Interviewer: The target is a response regulatory domain-containing protein from a Candidatus Rokubacteria bacterium.

Target sequence: MAAAAETLPNLRGISTLLIEDNVDFRDAMETILQLCGARTIPVSSISEARASLETGPPDIIVSDLVLPDGTGADFMDWLRDLPSQKGGAVAVVAVTAFPHYFPAVKTRGFAAYLVKPVDLSDLCWTVASILGRGSRATSAPAP

Starting nanobody, numbered sequentially: DVQLQASGGGSVQAGGSLRLSCVASQNLSSKSLRGWYRQVPGSQRERVALIYGGLRKTAGSVEGRFTISRDNAKNSIYLQMNNLKPEDSAVYYCRAFSNEIYWGQGTQVTVSS

A model of the two together, with the target as the first chain:
Amino acid sequence: MAAAAETLPNLRGISTLLIEDNVDFRDAMETILQLCGARTIPVSSISEARASLETGPPDIIVSDLVLPDGTGADFMDWLRDLPSQKGGAVAVVAVTAFPHYFPAVKTRGFAAYLVKPVDLSDLCWTVASILGRGSRATSAPAP
Amino acid sequence: DVQLQASGGGSVQAGGSLRLSCVASQNLSSKSLRGWYRQVPGSQRERVALIYGGLRKTAGSVEGRFTISRDNAKNSIYLQMNNLKPEDSAVYYCRAFSNEIYWGQGTQVTVSS
């Protein structure tokens, strides 16, 4: 029964803002989220992410912690100052190649924390778990 | 490190078929995201078809004409290209995302009217 181990969650109706400056990694993450049924808005910088939020908040944000115009922690600080209806309470999944650059105190406000290279199914199940769309048993990273 | 070798390109008249192959130097997990992209000079590289586990997605512009498949015993993915059109002319690249991102060399496809 390979279906349970290889199954992706159903994320239809979910919008995701994806913040990643690497073209290939952004493409891969966008693709796997789309295969799960999510609508994904890919951006390459914090400034683009801020502009996207002005048009409406997503259901969840997936963000690299190292970006060309700041860090995911900088973006988180800005985000949390917004009113809830403008996205101030939207869950953020952190993704990084450099986990030791971001001490545990900086990641405390993130809903989940994934280390590159990301298992693409783990990304989708992390998003699903946070949004109440199902979970895999026991694999969720600790906040 | 994984190396990808794309092959199978060539020249064909419109309406014809080609099959592209992409061989990986080592067996990649079924959890790898593999696919085909194409590029014409001066344009951005475009997604053509992707496969992850048992899931496939093709670009709308080639839907119904192109089919991605894989053969795990040969460490390979394929792109079956039917009813080719002049606008399908491009360099085709394969890609694998496993632990890292790997790109193959391009293989030229030229479709004449």
């Amino acid at each position: 029964m390979a279906a349970a181990a290889e199954t992706l969650p159903n994320l239809r109706g979910i919008s995701t803002l994806l913040i990643e400056d690497n073209v290939d990694f952004r493409d891969a993450m966008e693709t796997i989220l789309q295969l799960c049924g999510a609508r994904t808005i890919p951006v390459s910088s914090i400034s683009e992410a801020r502009a996207s939020l002005e048009t409406g908040p997503p259901d969840i944000i997936v963000s690299d912690l190292v970006l060309p115009d700041g860090t995911g922690a900088d973006f988180m600080d800005w985000l949390r100052d917004l009113p809830s209806q403008k996205g101030g309470a939207v869950a953020v999944v952190a993704v990084t190649a450099f986990p030791h650059y971001f001490p545990a105190v900086k990641t405390r406000g993130f809903a989940a924390y994934l280390v590159k290279p990301v298992d693409l199914s783990d990304l989708c199940w992390t998003v699903a778990s946070i949004l109440g769309r199902g979970s895999r048993a026991t694999s969720a990273p600790a906040p | 490190d994984v190396q990808l070798q794309a092959s199978g390109g060539g020249s064909v008249q419109a309406g014809g078929s080609l099959r592209l192959s992409c061989v990986a130097s080592q067996n990649l997990s079924s959890k790898s995201l593999r696919g085909w992209y194409r590029q014409v000079p001066g344009s951005q590289r475009e997604r053509v078809a992707l496969i992850y586990g048992g899931l496939r997605k093709t670009a709308g512009s080639v839907e119904g004409r192109f089919t991605i498949s894989r053969d795990n015993a040969k460490n390979s993915i394929y792109l079956q290209m039917n009813n080719l059109k002049p606008e399908d002319s491009a360099v085709y690249y394969c890609r694998a995302f496993s632990n890292e991102i790997y790109w193959g060399q391009g293989t030229q496809v030229t479709v004449s009217s």

Designer: All structures here, and every gain, loss or lack of change, are computed rather than measured.

Interviewer: What happens when the binder swaps L to H at position 33 and R to Y at position 95?

Designer: Predicted binding is greatly reduced, and no reliable placement emerges. L33 in CDR1 lies against the target's A28, T31 and L120, while R95 in CDR3 forms a salt bridge with its D27. Burying a polar ring or losing the charge pair could each be costly.

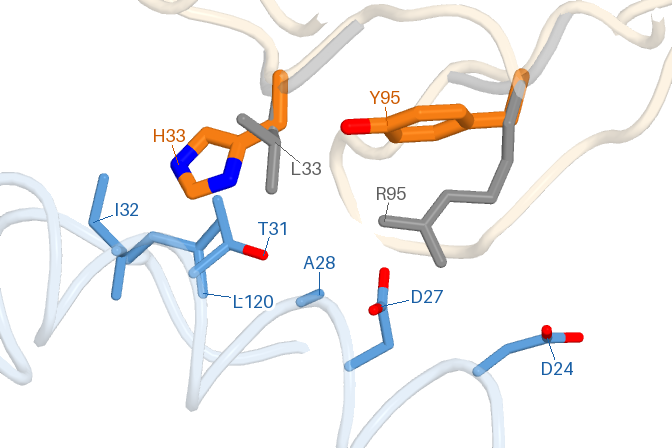
L to H at position 33 and R to Y at position 95, overlaid on the earlier pose near D27, A28, T31 and L120, with old side chains gray, new ones orange and target residues blue. Only one of the repeated predictions is pictured each time, with dashes for its possible hydrogen bonds; a bond that most other predictions lack is treated as absent in the text.

Interviewer: And F to Y at position 97?

Designer: Predicted affinity increases, making this the current lead. The CDR3 ring keeps its contacts with the target's F25, A28 and L120 and adds a hydrogen bond to the V118 backbone. The hydroxyl apparently finds a partner without sacrificing packing.

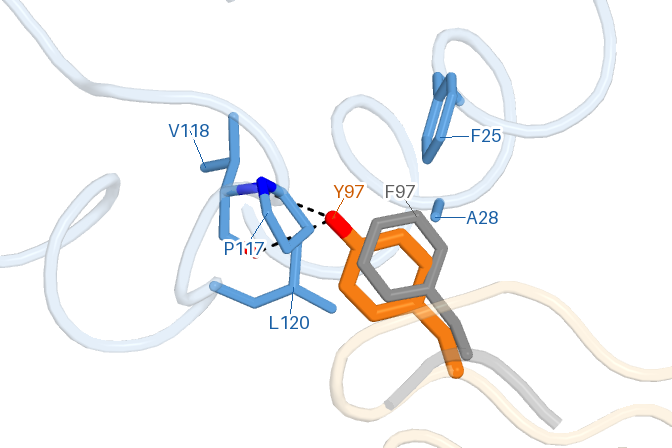
F to Y at position 97, with the target's F25, A28, V118 and L120.

Interviewer: Take L to I at position 33, Y to W at position 52 and G to K at position 54.

Designer: That scores far below the current lead, with no dependable pose. In CDR2, Y52 rests against the target's E6, L8 and I32, while G54 has no regular partner. A larger ring, a differently branched residue 33 or a stiffer loop might spoil the fit.

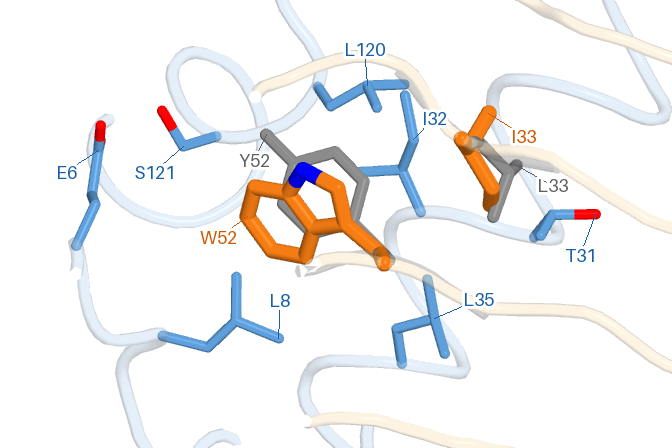
Y to W at position 52 and L to I at position 33, near the target's L8, T31, I32 and L120.

Interviewer: What about L to I at position 33 with R to E at position 95?

Designer: The pair is predicted to be strongly deleterious, and the placement is again uncertain. Glutamate would put a negative charge where arginine pairs with the target's D27. Repulsion is plausible, but I33 also appears in the previous design and may share the blame.

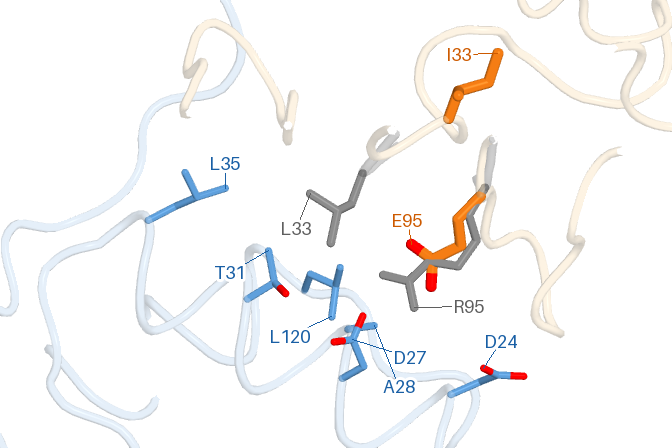
L to I at position 33 and R to E at position 95, overlaid on the earlier pose near the target's D27, A28 and T31.

Interviewer: How do Y to L at position 97 and I to L at position 101 fare?

Designer: Predicted affinity decreases sharply, with no trustworthy pose. Leucine offers neither Y97's broad ring nor its hydroxyl for the target's V118. The other swap reshapes the CDR3 side chain against the target's D24 and F25, so either could matter.

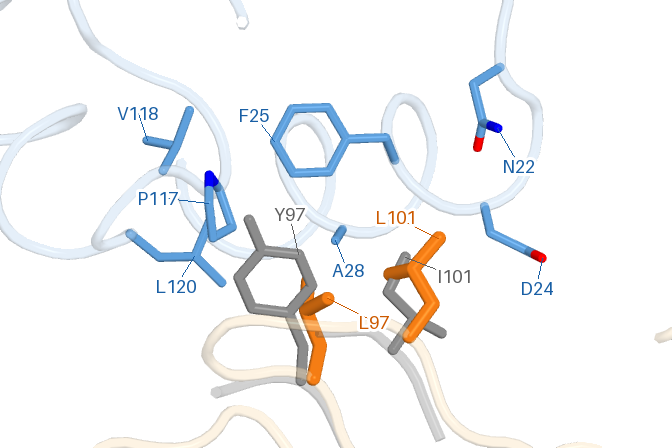
Y to L at position 97 and I to L at position 101, with the target's D24, F25, A28 and V118.

Interviewer: Suppose we swap K to Y at position 31 and N to Y at position 99.

Designer: Predicted binding is reduced. In CDR1, Y31 keeps the lysine's contact with the target's E6 and adds A5. In CDR3, Y99 turns a glancing touch on the target's P117 into packing and hydrogen-bonds to D119. These gains don't explain the decline, though losing a positive charge near acidic residues might.

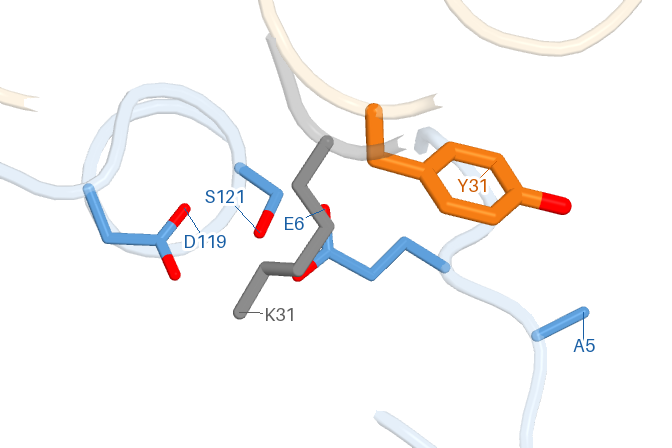
K to Y at position 31, with the target's A5, E6 and D119.

Interviewer: Now G to Q at position 53, L to N at position 55 and I to W at position 101?

Designer: Predicted binding is improved, and this becomes the current lead. W101 gives up the isoleucine's contact with the target's F25 but spreads across D24, D27, A28 and T31, with backbone hydrogen bonding at D24. In CDR2, N55 keeps touching the target's L8 and adds hydrogen bonds to the E6 and L8 backbone. Q53 only grazes E6.

Elsewhere, the binder's L33 trades A28 for I32, its L50 reaches L35 and its R47 hydrogen-bonds to Q34. Its K31 leaves E6, and its Y37 loses a hydrogen bond to D27. A broad ring on the helix and an amide beside exposed backbone both make sense, but neither can be credited alone.

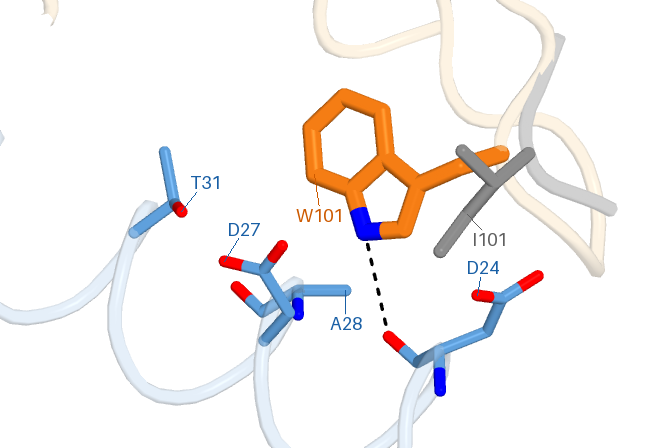
I to W at position 101, with the old binder overlaid on the new pose beside the target's D24, D27, A28 and T31.

Interviewer: What comes of K to L at position 57 and E to R at position 100?

Designer: They are predicted to be beneficial, and both carry forward into the current lead. In CDR2, L57 loses the lysine's hydrogen bond to the target's Q34 backbone but stays against L35, a natural hydrophobic partner. In CDR3, E100 sits close to the target's similarly charged D24, which R100 just brushes. Relieved repulsion may contribute alongside the leucine pairing.

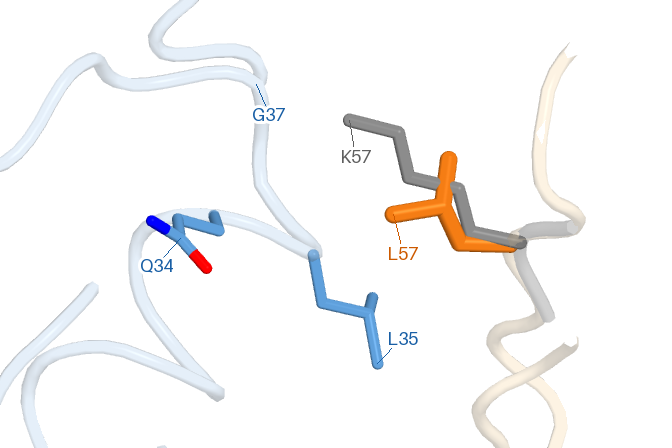
K to L at position 57, with the target's Q34, L35 and G37.

Interviewer: Consider S to I at position 30, Y to F at position 52 and R to T at position 56.

Designer: This design scores below the current lead. F52 preserves the tyrosine's contacts with the target's L8, I32, L120 and S121 but cannot make its hydrogen bond to the S121 backbone. That is the visible loss, since binder positions 30 and 56 have no consistent contact before or after.

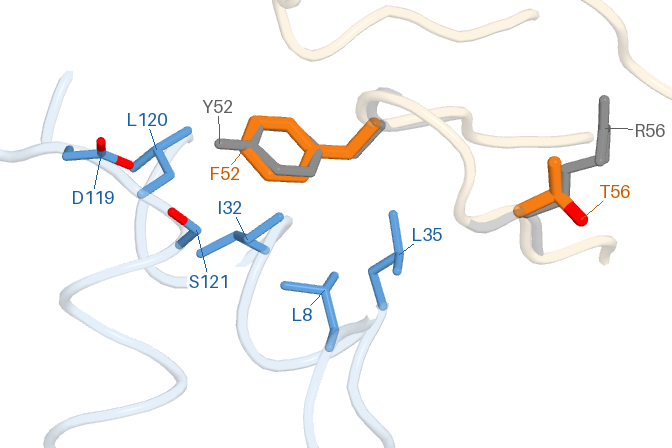
Y to F at position 52 and R to T at position 56, near the target's L8, I32, L120 and S121.

Interviewer: And S to I at position 30 with T to Y at position 58?

Designer: Predicted affinity decreases. Neither position, in CDR1 and CDR2 respectively, steadily touches the target in either form. Yet the binder's K31 loses a salt bridge with D119, and its Y52 loses the L120 contact and S121 hydrogen bond. The effect may travel through loop shape.

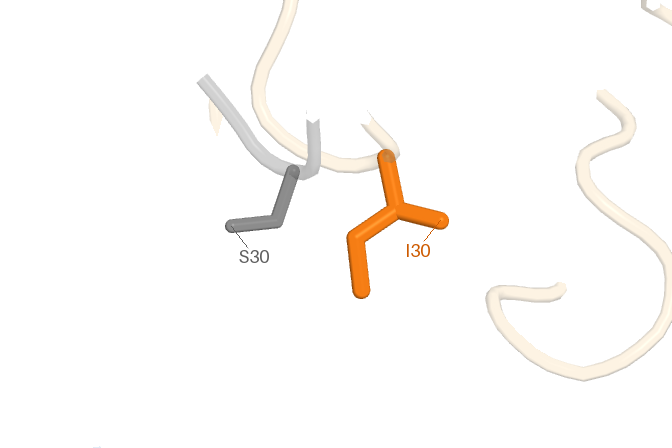
S to I at position 30, with no target residue close enough to draw.

Interviewer: How about S to A at position 32, Y to F at position 52 and L to A at position 57?

Designer: Predicted binding is reduced. F52 again lacks the bond to the target's S121, and the short A57 scarcely reaches L35. Binder position 32 stays off the interface. The binder's K31 gains packing against D119, apparently too little to compensate.

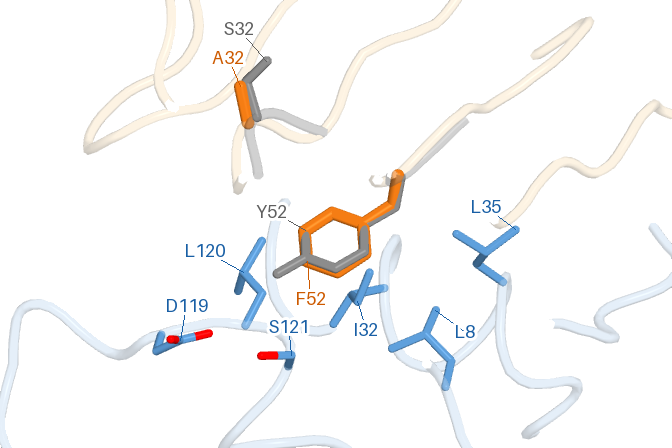
Y to F at position 52 and S to A at position 32, near the target's L8, I32, L120 and S121.

Interviewer: What do G to P at position 54 and L to G at position 57 do?

Designer: They score far below the current lead. Position 54 loses its faint touch on the target's A5, position 57 lets go of L35, and the pose shifts. The binder's L33 loses I32, and its Y52 loses L120 and the S121 bond. Proline restricts a backbone while glycine loosens it, so both may distort CDR2.

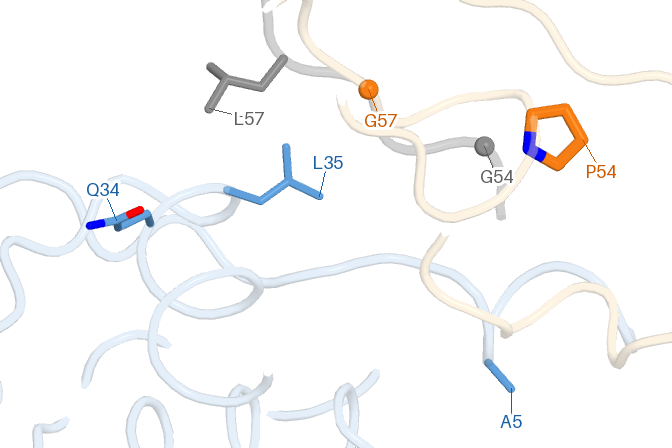
L to G at position 57 and G to P at position 54, with the target's A5, Q34 and L35.

Interviewer: Combine S to I at position 30, Y to F at position 52 and T to Y at position 58.

Designer: The combination is predicted to be deleterious. The binder's I30 and Y58 find no lasting partners, while F52 retains its packing without the bond to the target's S121. Since the swaps at 30 and 58 also score lower without F52, the missing hydroxyl need not be the cause.

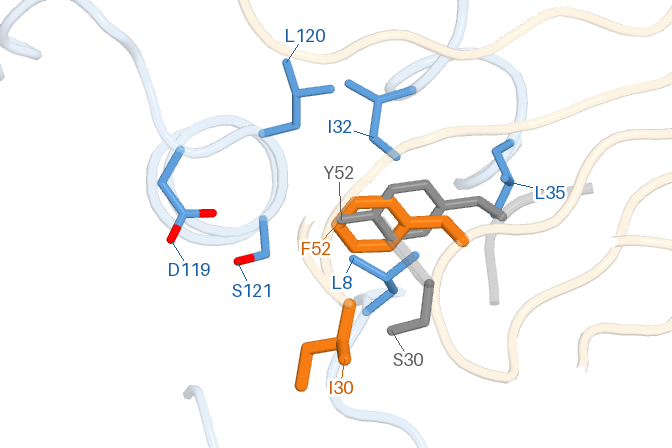
Y to F at position 52 and S to I at position 30, near the target's L8, I32, L120 and S121.

Interviewer: What about Y to D at position 52 alone?

Designer: Predicted affinity decreases steeply. D52 touches only the target's L35, giving up L8, I32, L120 and S121, hydrogen bond included. This single swap suggests that a short, charged side chain is poorly suited to that largely hydrophobic patch.

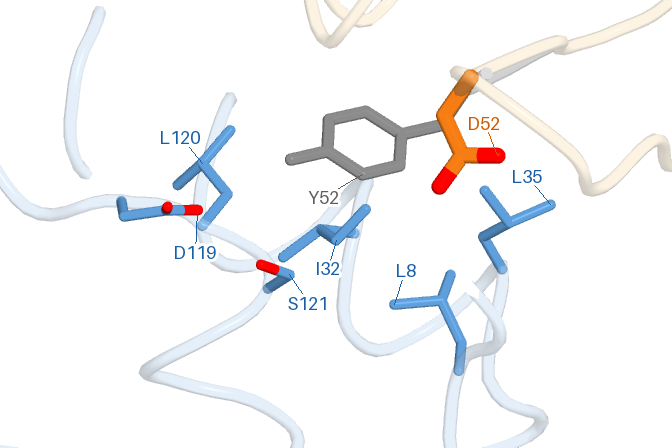
Y to D at position 52, with the target's L8, I32, L35, L120 and S121.

Interviewer: And Y to V at position 97?

Designer: Predicted binding is greatly reduced. In the current lead, Y97 spans the target's A28 and L120, whereas valine reaches only A28. The binder's L33 also loses I32, its L50 loses L35, and its N55 loses the bond to L8's backbone. The ring seems to help seat the wider interface.

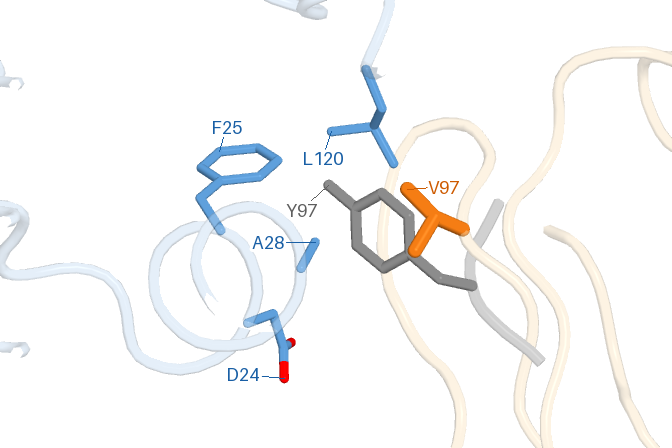
Y to V at position 97, with the target's F25, A28 and L120.

Interviewer: Take S to I at position 30, L to A at position 57 and N to G at position 99.

Designer: That scores below the current lead, and the binder adopts another pose. A57 only skims the target's L8, I32 and L35, G99 loses a marginal contact with P117, and I30 still has no regular partner. Weaker anchoring on L35 may contribute.

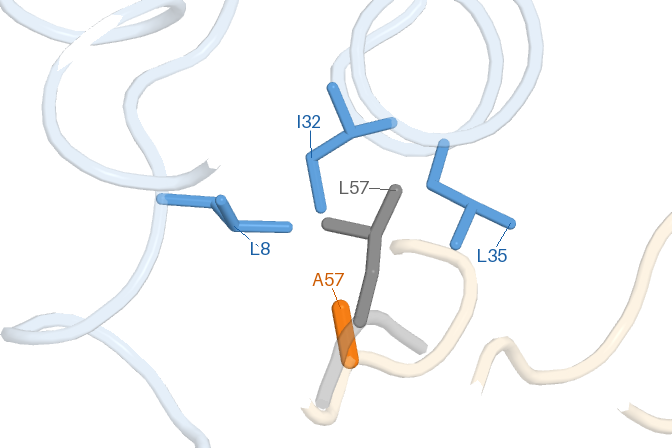
L to A at position 57, with the old binder overlaid on the new pose beside the target's L8, I32 and L35.

Interviewer: What about S to I at position 30, Y to F at position 52 and L to A at position 57?

Designer: Predicted affinity decreases heavily, and the binder sits differently. F52 moves to the target's D24, F25 and A28, keeping only L120 of its old partners. A57 lightly touches A5, L8, I32 and L35, and I30 makes no stable contact. Weakening two CDR2 anchors together may let the binder slip.

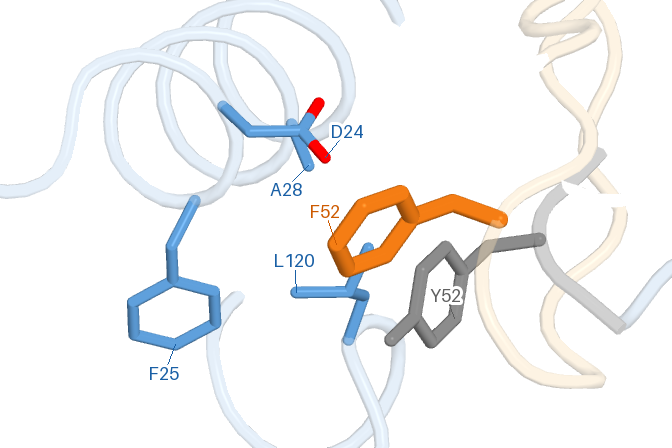
Y to F at position 52, with the old binder overlaid on the new pose beside the target's D24, F25, A28 and L120.

Interviewer: Which design comes out best overall?

Designer: The current lead, carrying Q53, N55, L57, Y97, R100 and W101. Its predicted binding is greatly improved over the start, and its interface is modelled with confidence.

Its sequence is: DVQLQASGGGSVQAGGSLRLSCVASQNLSSKSLRGWYRQVPGSQRERVALIYQGNRLTAGSVEGRFTISRDNAKNSIYLQMNNLKPEDSAVYYCRAYSNRWYWGQGTQVTVSS

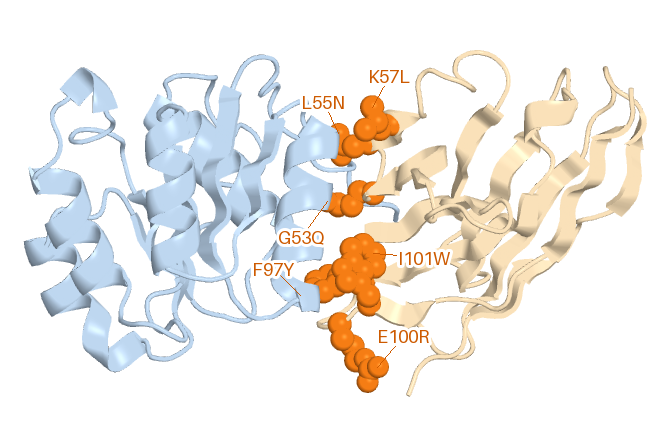
The final complex, with the target pale blue, the binder pale orange and side chains that differ from the start as orange spheres.

Interviewer: So what does this target want from a binder?

Designer: The predictions favor tyrosines at binder positions 52 and 97, where single swaps give the clearest evidence. Y52 covers the target's L8, I32 and L120 and bonds to the S121 backbone, while Y97 covers A28 and L120.

The other preferences rest on combined swaps or modelled contacts. They include W101 along the target helix from D24 to T31, and the binder's L33, L50 and L57 against the patch formed by T31, I32, L35 and L120. Around that core, the binder's N55 bonds to the E6 and L8 backbone, its R47 to Q34, and its K31 and R95 pair with D119 and D27.

The predictions argue against small or charged replacements for the two tyrosines, trimming L57, altering L33, or placing acidic side chains near the target's D24 and D27. Even bulkier residues away from the interface, as at binder positions 30 and 58 together, can cost predicted affinity.